Mutating a nanobody against a Lactobacillaceae ASCH domain-containing protein

The target is an ASCH domain-containing protein from Lactobacillaceae: MNPAVYFEQAKQVLNLPADAKLTSAYKFGDQAEQTNQLGALVVAGTKTATASAADLYEADEPLPQVGEYDVVLDANDEPLCVTKTDSVTIKPFSEVDATHAYREGEGDRSLAYWRQVHQDFFEAEYQEMGRKFDLEQAPIVLEQFHVIYPVKSEVSDFSD

The starting nanobody is: QVQLQESGGGLVQAGGSLRLSCAASGRTYSIYAMGWFRQAPGKEREFVAAIKLAYDYPKYVDSVKGRFTISRDNSKNTVYLEMNSLKPEDTAVYYCGAATSKDPPSALPSGYDYWGQGTQVTVSS

Computed backbone of the complex, before any changes:
């Protein structure tokens, strides 16, 4: 389904404001299996965060903003859910904590796993941009979000 | 699926200009970012410029800032790379890429799911 059509369905079901707009449609991960695993974690409410390098935004480029709506896609580019951005903060890489790592929902959800994966990721991105990643001080944009569509029943909430 | 087709490469003297085009077709509504990469003989494909479609904001490698401009025409699903003040070290095959994933970052080749065939840019001294 076209993500814009999917968002319009969500807008109707949720009675969102008339000026609510879809900001983007995207998938997580870089392989089909990982994309589907991470997408399922978003749908389940297990993955509720993501991170990006603030240094790599252009000076006039908007950061993610609270209240933005997005569509998360599966590996076949089909919509899984609509998310709403809940918070956007910036912290030095060394100060990103275990709560954020747990909210990203990746791997074993440990801070150690998150730091290794994201150190490798940011070092490569900075190097390709002709810049050096500062493991201590590099400012990291931390986004938190939640699923708003499809609507989940309170009875179907499993806390196991 | 997405298909990408580059055009606009060629031979130009140092200090000259070229405009590359990349036309996207197929399932273009799922594209998160489009970018330009280049590969010189015996080297890895390296990032040049990208644009996130949601905000229409460009990103550049430092070595091309002020000389290259990435832009797009939404009505044609086409992305452009305007290359000015060209140098011999800009000589490479230029590839267009399309990313449907937020992870990995748009500056890495591994972040791109679809690629064009490439267009040769040769800058003579």

All structures and outcomes here are model predictions, untested by experiment.

The first design is Tyr57Phe+Ser101Leu. In CDR2, Tyr57 lies against target Asp60, Glu61 and Pro62 and hydrogen-bonds to the Asp60 backbone, while Ser101 in CDR3 bonds to the backbone of target Lys27 and Gly29. Relative to the parent sequence, the pair seems to leave predicted complex formation unaffected, and it is not kept. Phe57 retains the packing and Leu101 meets target Lys27 and Asp30, perhaps offsetting the lost hydrogen bonds.

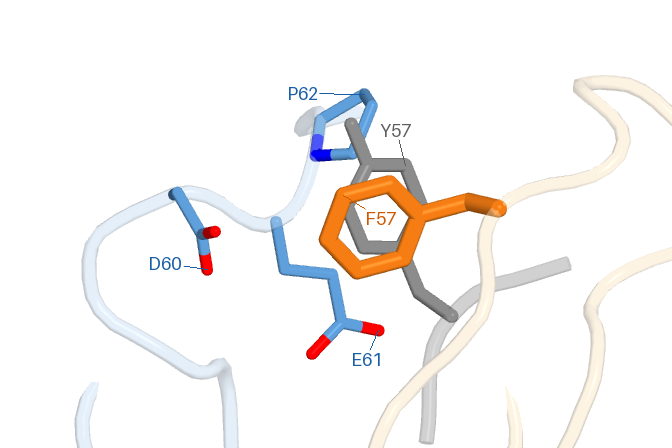
Tyr57Phe beside target Asp60, Glu61 and Pro62, with the old side chain gray, the new one orange and target residues blue. Only one of the repeated predictions is pictured each time, with dashes for its possible hydrogen bonds; the text counts only contacts that most of the models share.

Leu108Val shortens a CDR3 residue that touches target Ala124, Glu125 and Glu128. Predicted binding stays put, as does the parent sequence. Val108 reaches only Glu128, suggesting that leucine's extra reach adds little.

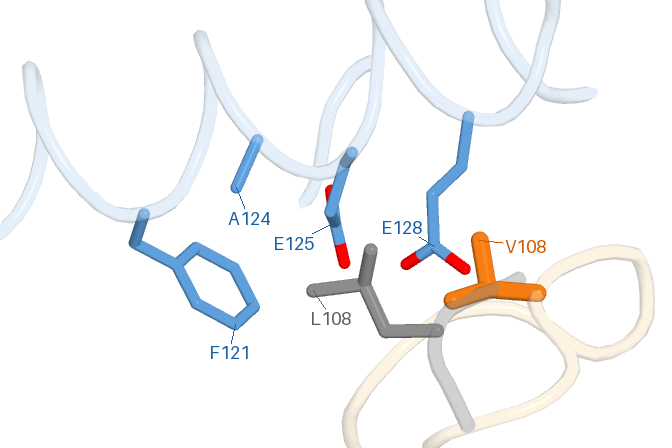
Leu108Val near target Ala124, Glu125 and Glu128.

Next is Tyr55Glu+Ser110Asp. Tyr55 in CDR2 rests on target Thr23 and Pro62 and hydrogen-bonds to Glu68; Ser110 in CDR3 grazes target Asp30. The pair weakens modelled binding and is dropped. Glu55 sits near target Glu61 and Asp110 near target Asp30, so either acid may be repelled.

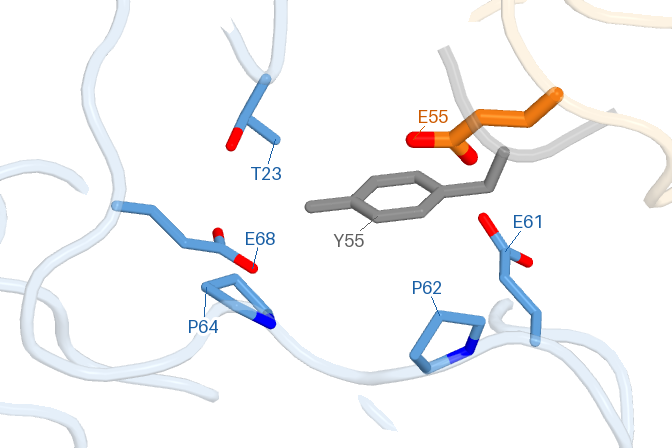
Tyr55Glu near target Thr23, Glu61, Pro62 and Glu68.

Tyr29Ile replaces a CDR1 ring lying against target Asn2 and Pro3. What happens to predicted binding is that it goes down, so tyrosine stays. Ile29 touches only Pro3 and probably covers this surface less well.

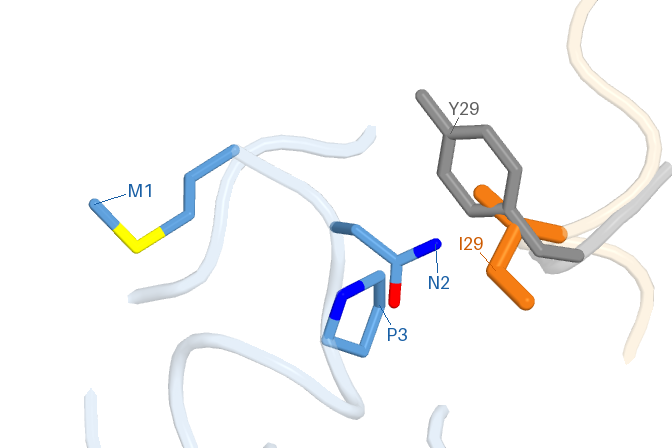
Tyr29Ile beside target Met1, Asn2 and Pro3.

Arg27Ile+Tyr57Arg changes the ring on target Asp60 to Pro62, along with a CDR1 arginine that bonds to the target's Asn76 backbone and pairs with Glu78. Set against the parent sequence, the variant has inferior computed binding and is discarded. Ile27 finds no lasting contact, while Arg57 keeps the backbone bond but packs only against Glu61 and Pro62. Either mutation could be responsible.

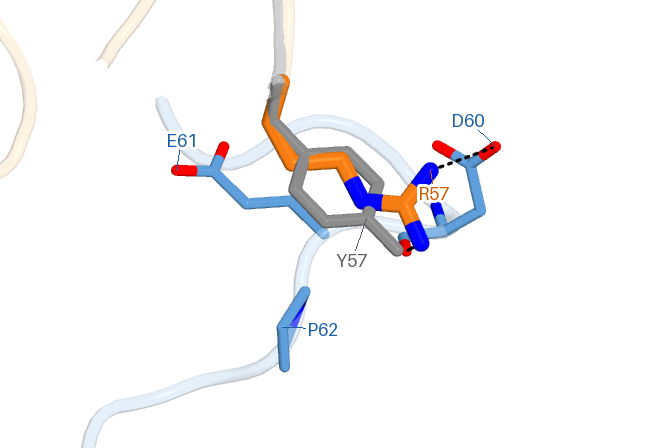
Tyr57Arg beside target Asp60, Glu61 and Pro62.

Tyr55Ser+Pro58Tyr replaces the ring contacting target Thr23, Pro62 and Glu68, and a CDR2 proline that brushes target Glu58. Relative to the parent sequence, modelled complex formation seems unaffected, and neither mutation is kept. Neither new residue holds a contact, and the nanobody shifts. Since the Tyr55 ring can go here, the earlier setback with two acids more likely reflects their charge.

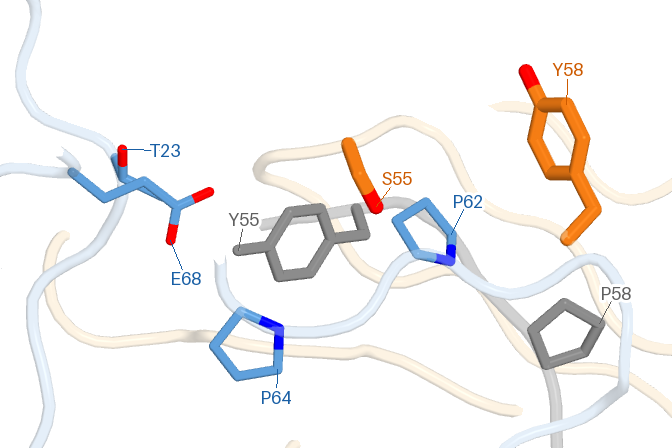
Tyr55Ser+Pro58Tyr with target Thr23, Pro62 and Glu68.

Arg27Phe+Lys102Gln alters the arginine at target Asn76 and Glu78, and a CDR3 lysine that lies on target Tyr26, bonds backbone to backbone with Lys27 and forms a salt bridge with Glu143. Predicted binding goes down, so the parent sequence stands. Phe27 has no stable partner. Gln102 keeps the Tyr26 and Lys27 contacts and adds target Phe28, but loses the salt bridge, a plausible cost that this pair cannot isolate.

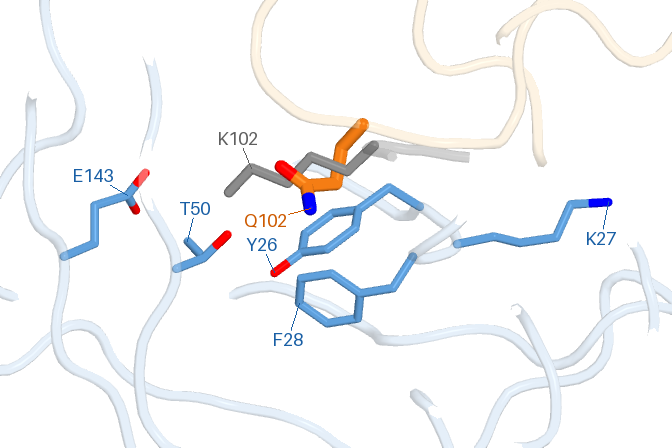
Lys102Gln among target Tyr26, Lys27, Phe28 and Glu143.

Pro104Lys changes a CDR3 residue resting against target Asp30 and Phe121. It strengthens predicted binding and enters the parent sequence. Lys104 still touches Asp30 and now forms a salt bridge with it, so complementing that acid is the likely benefit.

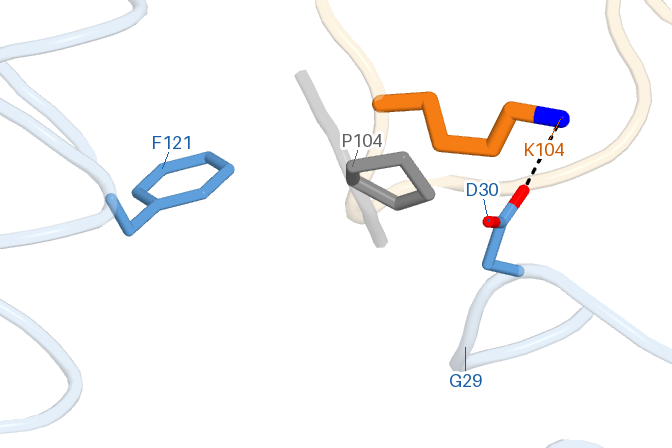
Pro104Lys near target Gly29, Asp30 and Phe121.

Pro105Phe+Tyr114Lys alters two CDR3 residues, the first against target Glu125 and the second just reaching target Asp77. Modelled binding stays put, and the pair is left behind. Phe105 meets target Leu56 instead, and Lys114 has no persistent contact. Nanobody Ser110 gains a backbone hydrogen bond while Thr100 loses one, so the changes may cancel.

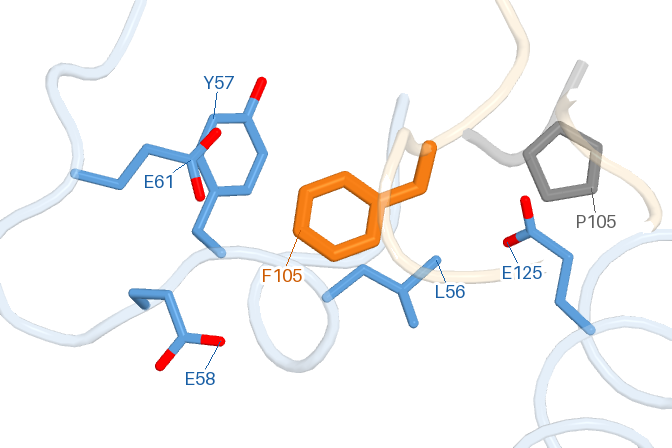
Pro105Phe near target Leu56 and Glu125.

Next comes Ser30Val+Tyr57Glu. In the current parent, Ser30 in CDR1 hydrogen-bonds to target Asp77, while Tyr57 bonds to target Asp60 and also covers Glu58, Glu61 and Pro62. Set against that parent, the variant is predicted to be inferior and is dropped. The pose moves, Val30 touches target Leu73 and Asp77 without the bond, and Glu57 only skims the surface. An acid probably suits this acidic loop poorly, though Val30 may share the blame.

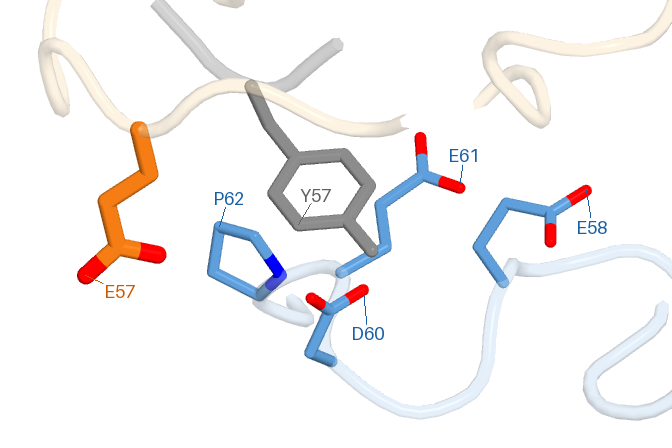
Tyr57Glu near target Glu58, Asp60, Glu61 and Pro62.

Leu108Tyr enlarges a side chain now resting on target Glu128 and Met129. Relative to the parent sequence, it seems to disfavor complex formation in the model, so leucine stays. Tyr108 touches target Ala124 and Glu128 but leaves Met129, suggesting that the bulky ring fits this helix less well.

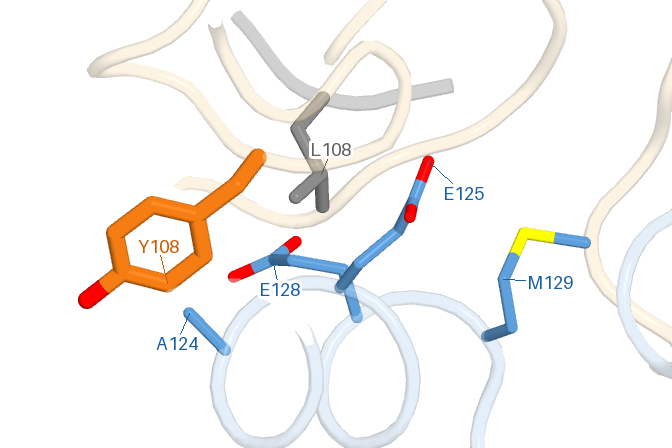
Leu108Tyr beside target Ala124, Glu128 and Met129.

Asp103Asn neutralizes a CDR3 residue that contacts target Phe28 and Gly29 and bonds to the Gly29 backbone. Computed binding holds level, and aspartate is retained. Asn103 bonds instead to target Thr50 and the Ala51 backbone, apparently an even trade.

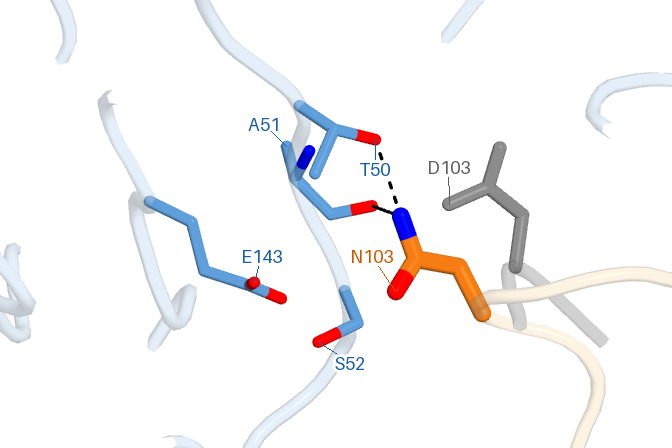
Asp103Asn near target Thr50 and Ala51, with the old nanobody laid onto the new pose.

Pro105Ser+Leu108Val changes the proline on target Glu125 and the leucine on target Glu128 and Met129. The pair strengthens predicted binding and joins Pro104Lys in the parent sequence. Ser105 touches target Leu56 and makes a backbone hydrogen bond to Glu125, Val108 keeps leucine's partners, and nanobody Ser110 gains a backbone bond to target Glu128. Unlike proline, serine has a backbone NH to donate, which may help. Leu108Val alone is neutral in the starting sequence, pointing to Ser105 or the combination.

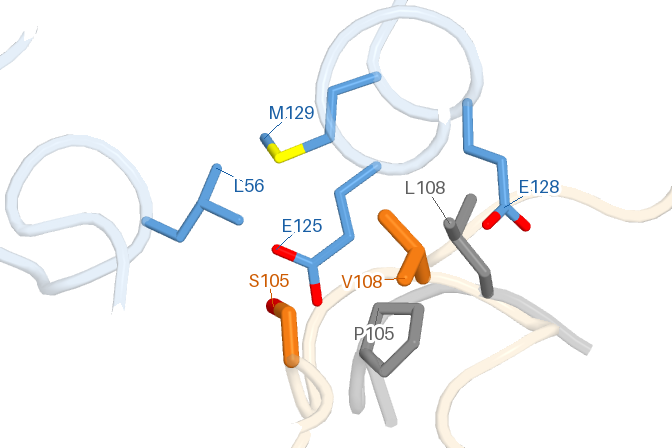
Pro105Ser+Leu108Val beside target Leu56, Glu125, Glu128 and Met129.

Val108Tyr replaces the new valine on target Glu128 and Met129. What happens to modelled binding is that it falls, so valine remains. Tyr108 keeps both partners, but contacts elsewhere disappear, including the salt bridge from nanobody Lys65 to target Glu58. The ring's bulk may disturb how the nanobody sits.

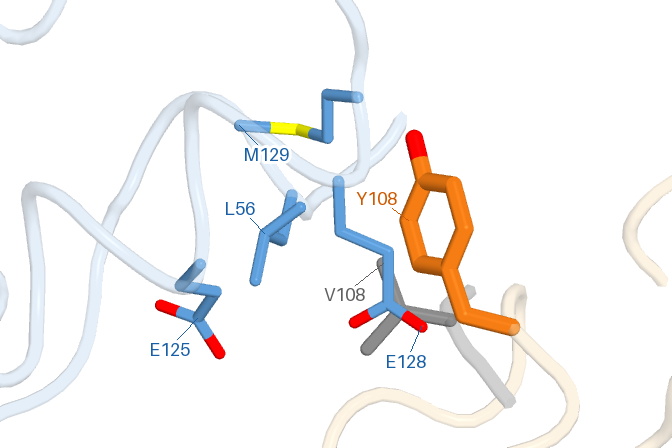
Val108Tyr beside target Glu125, Glu128 and Met129.

Arg27Val+Tyr57Ile replaces the arginine contacting target Asn76, Asp77 and Glu78, and the ring spanning target Glu58 and Asp60 to Pro62. Set against the parent sequence, the variant shows superior predicted binding and takes its place. Val27 touches only Asp77 and Ile57 only Pro62, but nanobody Tyr29 gains a bond to the target's Asp77 backbone, and nanobody Lys59 reaches target Glu61. Smaller side chains may let these neighbors settle in, although neither mutation can be credited alone.

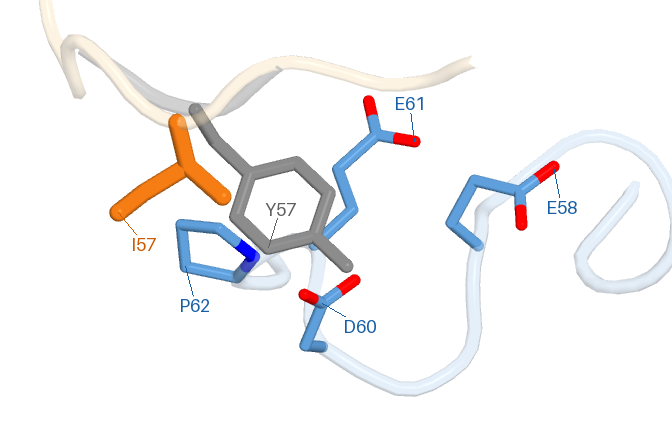
Tyr57Ile near target Glu58, Asp60, Glu61 and Pro62.

Ser101Ala removes the hydroxyl from a residue that hydrogen-bonds to the target's Gly29 backbone. Relative to the parent sequence, it seems to strongly disfavor predicted complex formation, and it is rejected. Ala101 rests on target Lys27 without that bond, the pose shifts, and nanobody Val27 and Tyr29 lose target Asp77. The hydroxyl may help position this version of CDR3, but leucine is tolerated here alongside Tyr57Phe in the starting sequence, so the lost bond may not be the whole explanation.

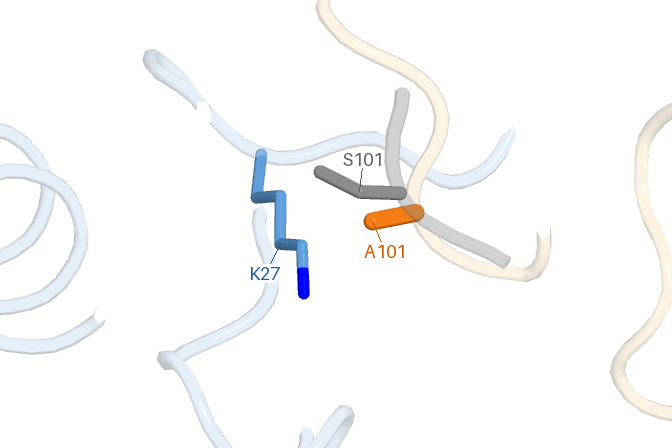
Ser101Ala beside target Lys27, with the old nanobody laid onto the new pose.

The best design carries Arg27Val+Tyr57Ile+Pro104Lys+Pro105Ser+Leu108Val and is predicted to bind far better than the starting nanobody: QVQLQESGGGLVQAGGSLRLSCAASGVTYSIYAMGWFRQAPGKEREFVAAIKLAYDIPKYVDSVKGRFTISRDNSKNTVYLEMNSLKPEDTAVYYCGAATSKDKSSAVPSGYDYWGQGTQVTVSS

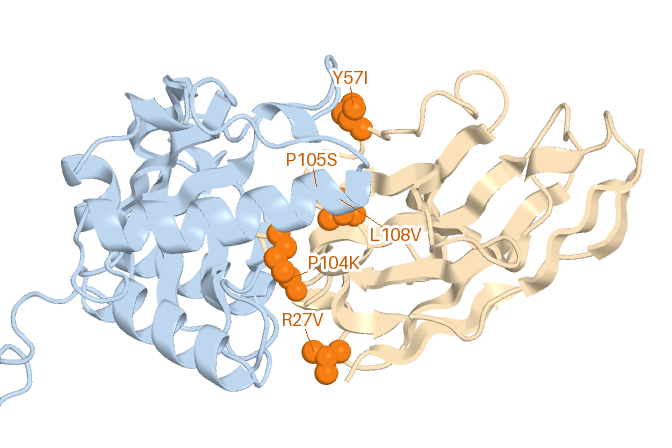
The final complex, with the target pale blue, the nanobody pale orange and the mutated side chains as orange spheres.

The predictions favor a binder whose CDR3 follows target Tyr26 to Asp30 and reaches the helix bearing Glu125, Glu128 and Met129. Within that loop, they favor lysine at 104 facing target Asp30, serine over alanine at 101, and serine at 105 together with a compact valine at 108. Lys102, facing target Glu143, is probably worth keeping. In the nanobody's other loops, they favor tyrosine at 29 against target Asn2 and Pro3, and the branched hydrophobic pair Val27 and Ile57 against target Asp77 and Pro62. They disfavor tyrosine at nanobody position 108 and, on the evidence of paired mutations only, acids at 55, 57 and 110, where the target already presents negative charge.